The target is Rpo4, a subunit of DNA-directed RNA polymerase from the TACK group of archaea; the sequence used may cover only one domain.

Target sequence: MKILKLKEVTLPTVKELLEERQQRAPLEPYQSSALHHASRFAKLPPDKAESLVKELVESFKMSRATAIQIANTMPSSIPELRTILARETKVFLTEDLEKMLNIIASYST

The site combines the target's N-terminal strand with a neighbouring helical surface. The binder is a 73-residue minibinder.

Starting binder sequence: NNKLKIERGKVILDKFDPDTGIPTLAFVLEVEDINELDEKGHLTPKAIKKLKRLLRKRGFDVSGPQDIVFFPN

The binder's second strand pairs with the target's backbone from Lys2 to Val9, its first helix covers target Met1 and Ile3, and its first and third strands meet the target's helices. All structures and binding effects described here are computed, and none is measured. Each mutant is built on and compared with the parent sequence, meaning the best design so far. Edits always refer to binder positions.

## Mutant 1: positions 29 and 54

The edits p.Leu29His and p.Leu54Pro replace a second-strand leucine touching target Leu6 and a first-helix leucine touching target Ile3. The mutant scores below the parent sequence and is dropped. It cannot be placed reliably on the target, so its contacts are unknown. Proline may break the helix and histidine may suit a nonpolar patch poorly, but their effects cannot be separated.

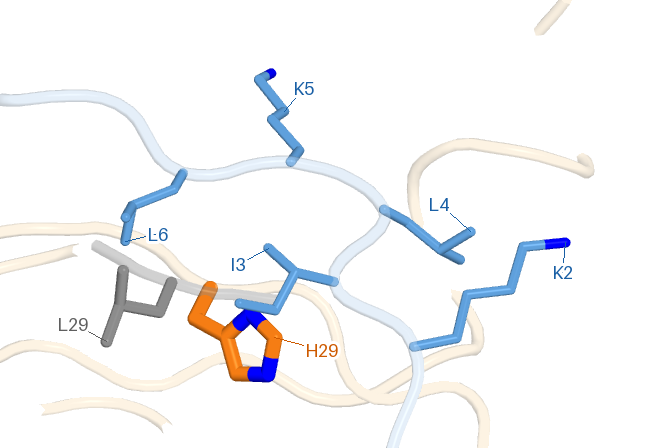
The edit p.Leu29His beside target residues Lys2 to Leu6, with the old side chain gray, the new one orange and the target's residues blue. Only one of the repeated predictions is pictured each time, with dashes for its possible hydrogen bonds; only those that persist from model to model count as bonds in the text.

## Mutant 2: positions 33 and 67

Here p.Asp33Val changes a second-strand aspartate that grazes target Met1 and Lys2, and p.Asp67Leu changes a third-strand aspartate with no lasting target contact. The pair is predicted to be beneficial, and both edits are carried forward. Binder Val33 rests against target Met1, and Leu67 against target Ala34. Binder Glu36 also gains packing and a hydrogen bond with target Met1, while Leu29 reaches target Ile3. Replacing carboxylates beside nonpolar groups probably helps, though neither edit can be credited alone.

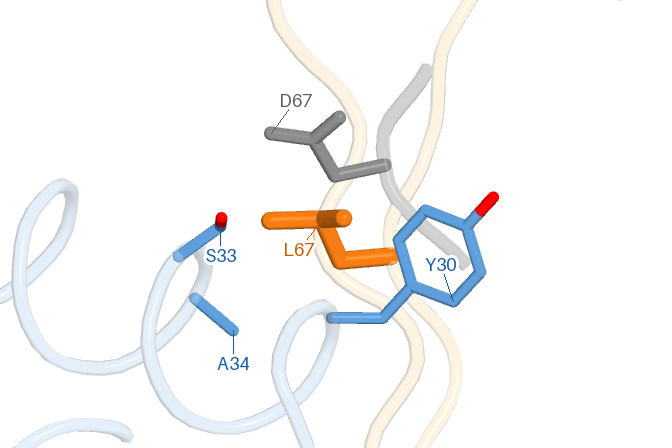
The edit p.Asp67Leu with target Tyr30, Ser33 and Ala34.

## Mutant 3: position 29

The edit p.Leu29Ile alters the second-strand leucine now lying against target Ile3 and Leu6. This mutant is superior by the score and becomes the parent sequence. Isoleucine keeps both partners, while binder Leu25 picks up target Glu8 and binder Phe71 picks up target Gln31. Beta-branched residues favor strands, so isoleucine may steady the pairing while preserving the hydrophobic contact.

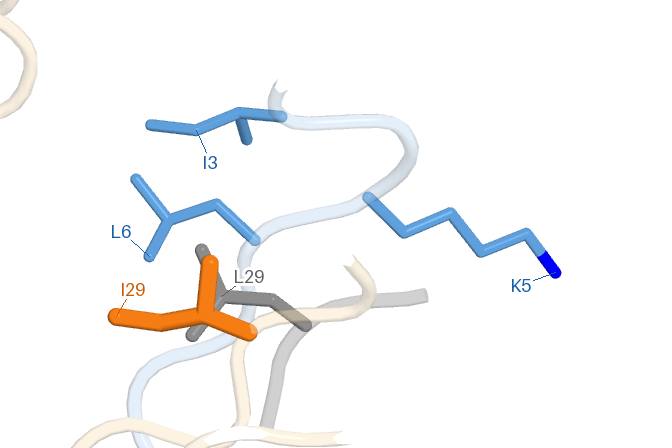
The edit p.Leu29Ile with target Ile3, Lys5 and Leu6.

## Mutant 4: positions 14 and 42

In the first strand, p.Asp14Thr replaces a hydrogen-bond partner of target His37. In a loop, p.His42Asn replaces a residue that touches and hydrogen-bonds to target Glu28. The mutant is predicted to bind more tightly, and both edits stay. Binder Thr14 only brushes target Leu11, Asn42 meets target Tyr30, and Leu25 loses its packing with target Glu8, Ala65 and Ile68. These contacts do not explain the gain.

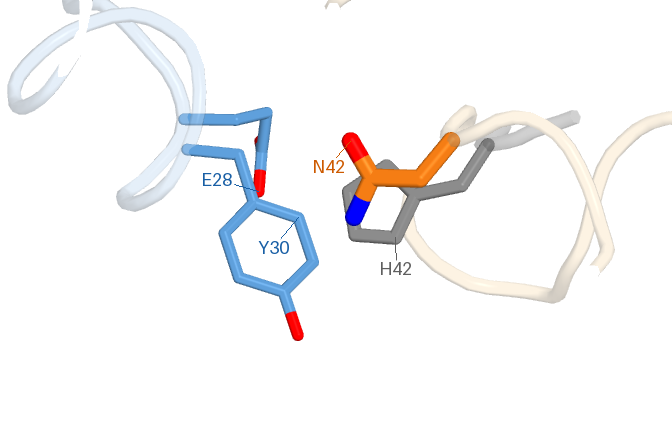
The edit p.His42Asn with target Glu28 and Tyr30.

## Mutant 5: positions 22 and 30

The edit p.Ile22Tyr changes a loop residue resting on target Phe41. Alongside it, p.Glu30Asp shortens a second-strand residue that lies against target Lys5 and pairs with the backbone of target Leu4 and Lys5. The combination is predicted to be neutral and is not kept. Both positions retain their contacts, and binder Val28 adds target Leu17. Keeping a bulky group at 22 and an acid at 30 probably preserves the local chemistry.

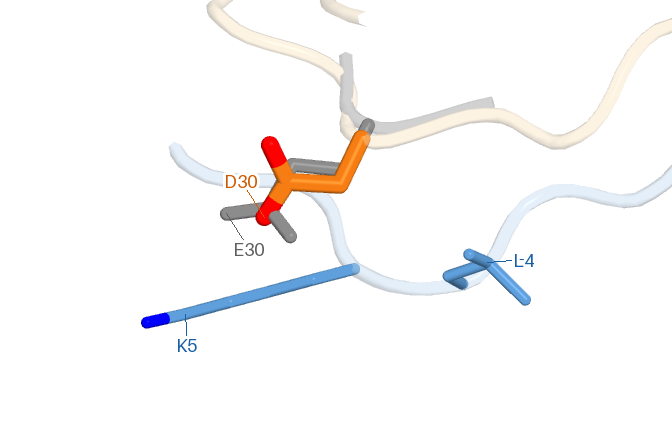
The edit p.Glu30Asp with target Leu4 and Lys5.

## Mutant 6: positions 1 and 40

Both p.Asn1Met and p.Lys40Ser fall in loops, where binder Asn1 has no persistent target contact and Lys40 skims target Glu28. By the model, this mutant is less likely to bind, so the parent sequence stands. The new residues are just as peripheral, leaving the result unexplained by contacts. Lost attraction between the lysine and glutamate is one possibility.

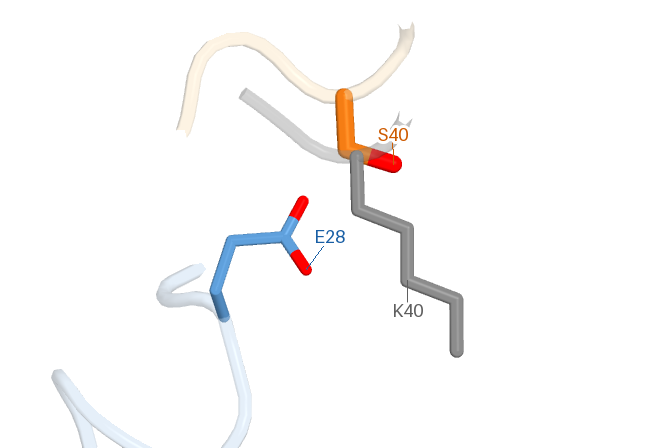
The edit p.Lys40Ser with target Glu28.

## Mutant 7: positions 14 and 42

This mutant combines p.Thr14Phe, at a threonine just reaching target Leu11, with p.Asn42Met, at an asparagine against target Tyr30. It scores about level with the parent sequence and is set aside. Binder Phe14 contacts target Leu11, Val14, Ala34 and Ala38, and Met42 stays on target Tyr30. Other contacts appear too, but binder Val69 loses target Ala34. The ring may gain its place at a neighbour's expense, or the two edits may offset each other.

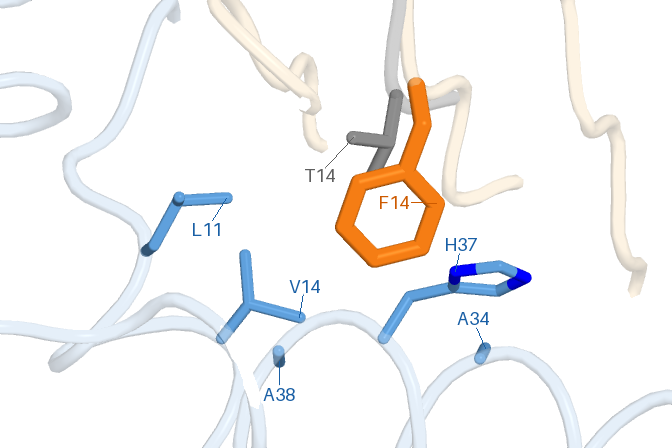
The edit p.Thr14Phe with target Leu11, Val14, Ala34, His37 and Ala38.

## Mutant 8: position 25

With p.Leu25Lys, a charged residue replaces a second-strand leucine touching target Gln69. The edit is predicted to be neutral, and the parent sequence is unchanged. The lysine only grazes target Glu8. Elsewhere, binder Ile12 and Leu67 gain packing, Val69 loses some, and Thr24 and Phe70 lose backbone hydrogen bonds. The fairly polar surroundings of position 25 seem to accept either side chain.

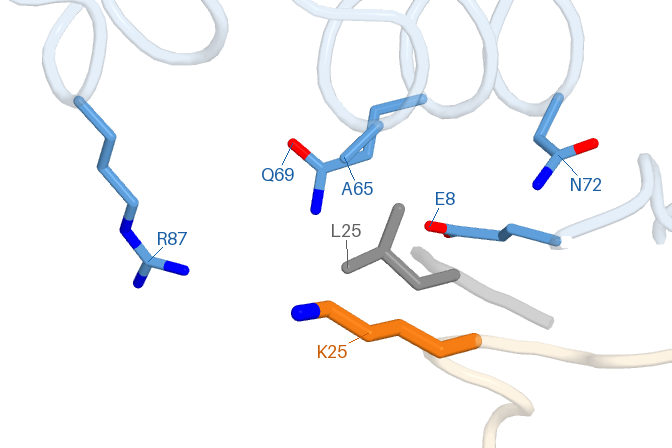
The edit p.Leu25Lys with target Glu8, Ala65, Gln69, Asn72 and Arg87.

## Mutant 9: positions 26 and 43

The edit p.Ala26Ile enlarges a second-strand residue paired with the backbone of target Val9, and p.Leu43Phe enlarges a loop residue at the fringe of target Met1. The mutant scores far below the parent sequence and is discarded. Binder Ile26 keeps the pairing and presses on target Val9 and Leu11, while Phe43 meets target Met1. However, binder Pro23, Thr24 and Val69 lose contacts with target Phe41, Asn72 and Ala34, respectively. Extra bulk at either position may lever the binder away from the helices.

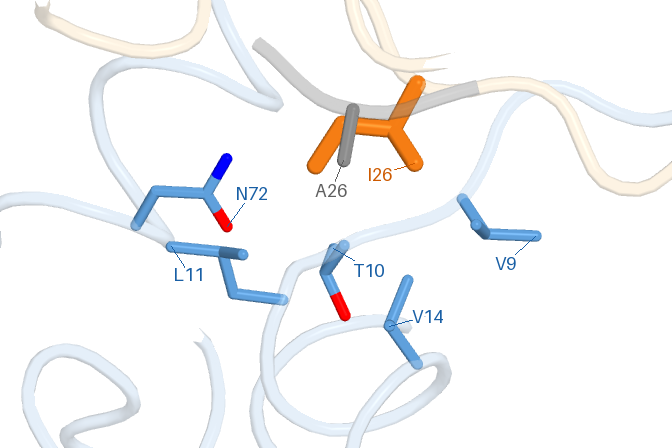
The edit p.Ala26Ile with target Val9, Thr10, Leu11, Val14 and Asn72.

## Mutant 10: position 30

Next, p.Glu30Ile replaces the glutamate that lies along target Lys5 and shares backbone hydrogen bonds with target Leu4 and Lys5. The edit is predicted to be deleterious and is dropped. Isoleucine retains these contacts and adds packing against target Leu4. Since aspartate is tolerated in mutant 5, the likely cost is losing a negative charge beside the target's lysine.

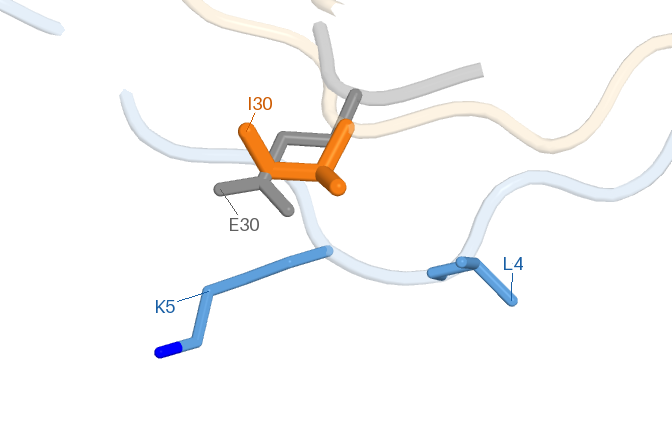
The edit p.Glu30Ile with target Leu4 and Lys5.

## Mutant 11: position 58

In the first helix, p.Arg58Ile replaces an arginine leaning on target Ile3. The score is essentially unchanged, and arginine stays. Isoleucine makes only glancing contact with target Leu6, suggesting that the arginine's packing contributes little.

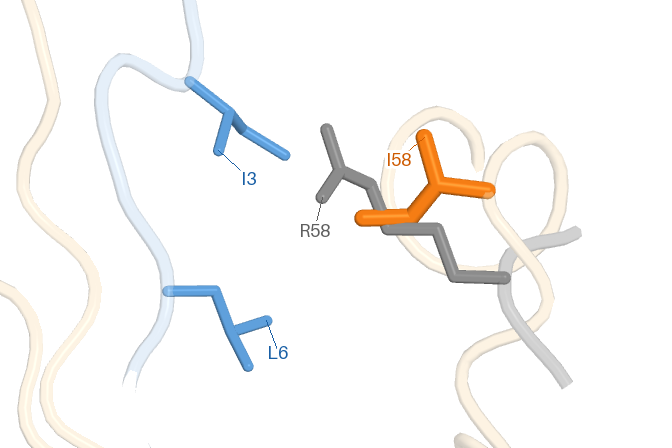
The edit p.Arg58Ile with target Ile3 and Leu6.

## Mutant 12: positions 24 and 29

Both p.Thr24Gln and p.Ile29Glu lie in the second strand. Binder Thr24 touches target Gln69 and hydrogen-bonds through its backbone to target Asn72, while Ile29 sits against target Ile3 and Leu6. The mutant is predicted to bind far more weakly and is rejected. Binder Gln24 keeps the hydrogen bond but loses the packing, and Glu29 has the same neighbours as isoleucine. A carboxylate against those hydrophobic side chains is probably costly, although the glutamine may contribute.

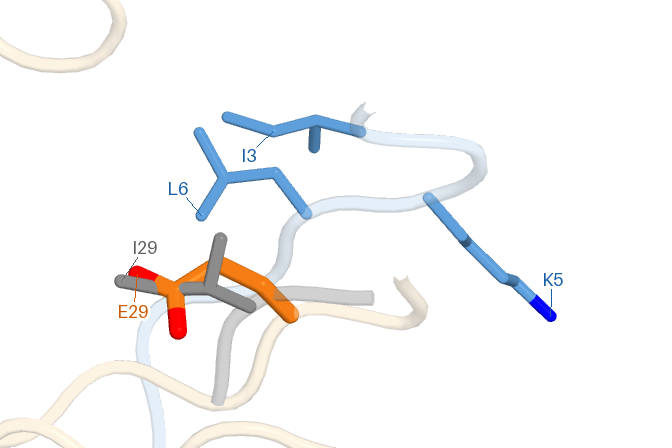
The edit p.Ile29Glu with target Ile3, Lys5 and Leu6.

## Mutant 13: position 47

The edit p.Ala47Tyr replaces a first-helix alanine that scarcely reaches target Met1. The result is inferior by the score and is not retained. Tyrosine engages the methionine no better, and binder Lys50 and Leu54 both lose contact with it. The ring may disturb how the helix covers the target's N-terminus, outweighing new packing by binder Leu25 and Val28.

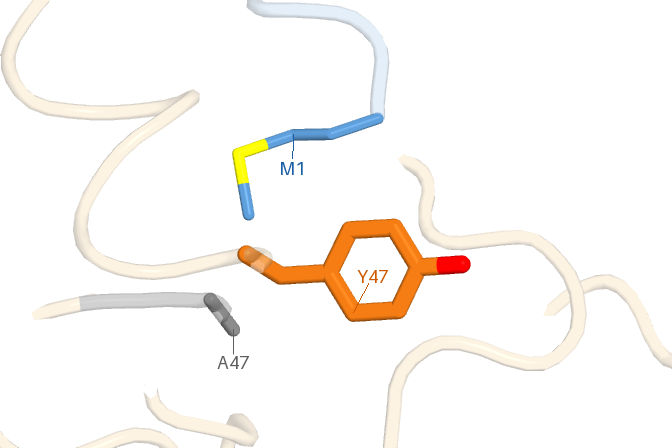
The edit p.Ala47Tyr with target Met1.

## Mutant 14: position 32

Here p.Glu32Met changes a second-strand residue paired with the backbone of target Lys2. By the model, the mutant is about as likely to bind as the parent sequence, which stands. The pairing survives; binder Arg8 loses target Leu4, and Pro72 gains a backbone hydrogen bond to target Arg21. Position 32 appears to work mainly through its backbone.

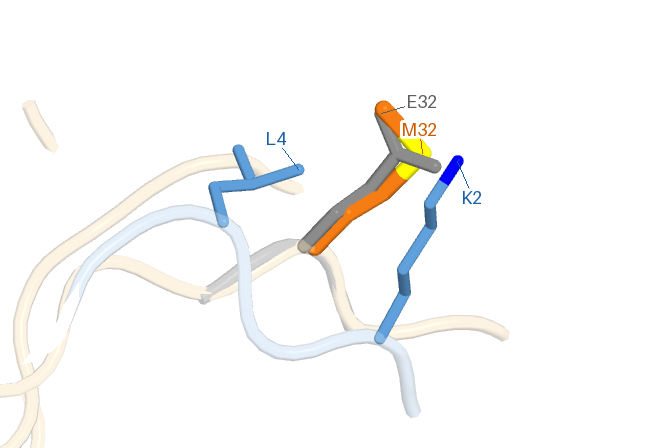
The edit p.Glu32Met with target Lys2 and Leu4.

## Mutant 15: position 36

The edit p.Glu36Asp shortens a loop residue that touches target Met1 and hydrogen-bonds to its backbone. It is predicted to be neutral and is not adopted. Aspartate keeps both interactions, although binder Val33 slips off target Met1. Either acid seems able to serve here.

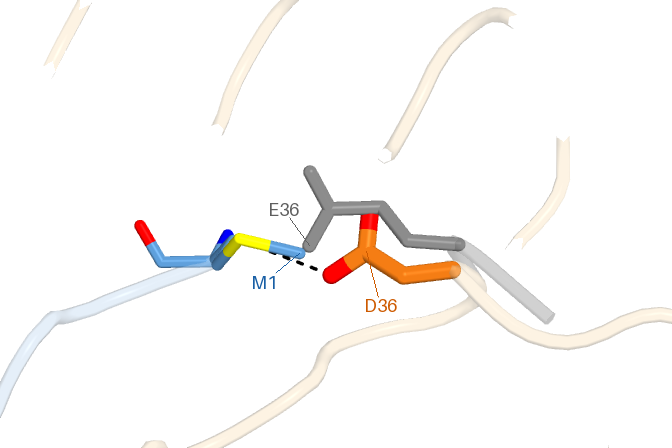
The edit p.Glu36Asp with target Met1.

## Mutant 16: position 71

In the third strand, p.Phe71Ile replaces a ring lying against target Leu18 and Arg21. The mutant scores above the parent sequence and takes its place. Isoleucine keeps both partners. Binder Ile12 and Val28 now reach target Leu17, and the Gly21 backbone hydrogen-bonds to target His37, while binder Phe16, Thr24 and Leu67 lose contacts. The smaller, strand-favoring residue may let the binder settle better against the target's helix.

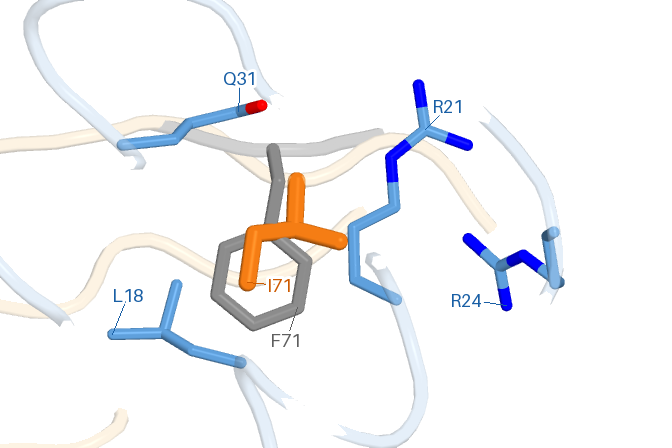
The edit p.Phe71Ile with target Leu18, Arg21, Arg24 and Gln31.

## Mutant 17: positions 14 and 25

This mutant joins p.Thr14Leu, at a threonine now grazing target His37, with p.Leu25Lys, at a leucine now touching target Glu8. It is predicted to bind more tightly, and both edits are carried forward. Binder Leu14 nestles against target Val14 and Ala34. Binder Phe16 regains target His37 as Gly21 and Pro23 lose it, and binder Leu67 meets target Ser33 and Ala34. The new lysine sits near the like charge of target Arg87 and is neutral alone in mutant 8. Leucine filling a nonpolar patch is thus the likelier cause, though that comparison involves a different parent sequence.

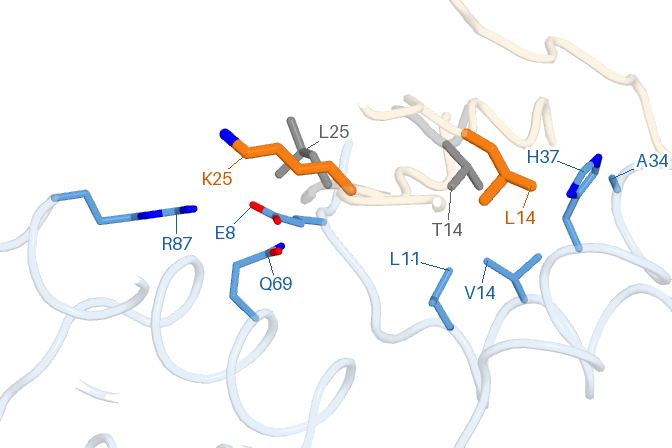
The edits p.Thr14Leu and p.Leu25Lys with target Glu8, Leu11, Val14, Ala34, His37, Gln69 and Arg87.

## Mutant 18: position 58

The edit p.Arg58Val replaces the helical arginine resting on target Ile3. The mutant scores about the same as the parent sequence and is not kept. Valine makes no sustained target contact, which again suggests that this side chain adds little to the interface.

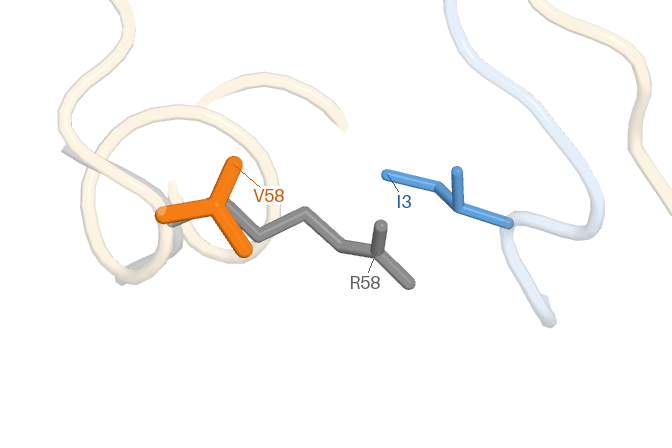
The edit p.Arg58Val with target Ile3.

## The resulting design

Mutant 17 is the best overall, scoring far above the starting design with a confidently predicted interface. Relative to the start, it carries p.Asp14Leu, p.Leu25Lys, p.Leu29Ile, p.Asp33Val, p.His42Asn, p.Asp67Leu and p.Phe71Ile.

Final binder sequence: NNKLKIERGKVILLKFDPDTGIPTKAFVIEVEVINELDEKGNLTPKAIKKLKRLLRKRGFDVSGPQLIVFIPN

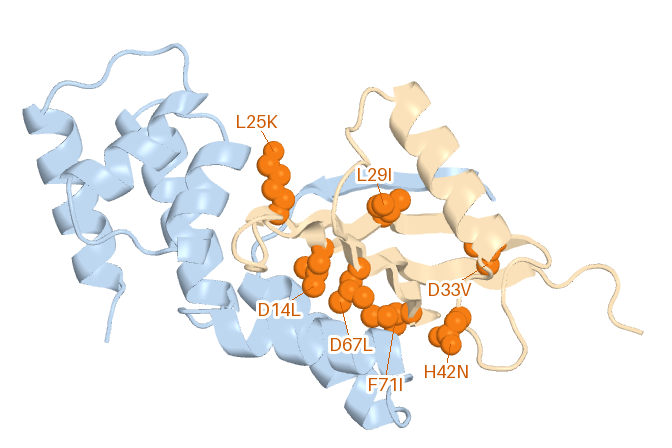
The whole final complex, with the target pale blue, the binder pale orange and side chains that differ from the start as orange spheres.

## What the target wants

The predictions favor a binder strand that pairs with the target's N-terminal strand through positions 26, 28, 30 and 32. They also favor hydrophobic cover for target Met1, Ile3 and Leu6, supplied by binder Ile29, Val31, Val33, Phe60 and the leucines at 51, 54 and 55. Isoleucine is preferred at 29, and an acid at 30 beside target Lys5.

Against the target's helices, the predictions favor medium-sized aliphatic side chains: isoleucine at 71 and, on evidence from paired edits, leucine at 14 and 67. Positions 25, 32, 36 and 58 tolerate the substitutions tried.

The predictions argue against isoleucine in place of the acid at 30 and against tyrosine at 47. Paired edits also warn against polar or charged residues at 29, glutamine at 24, proline in the helix, and added bulk at 26 or 43, even where that bulk makes new contacts.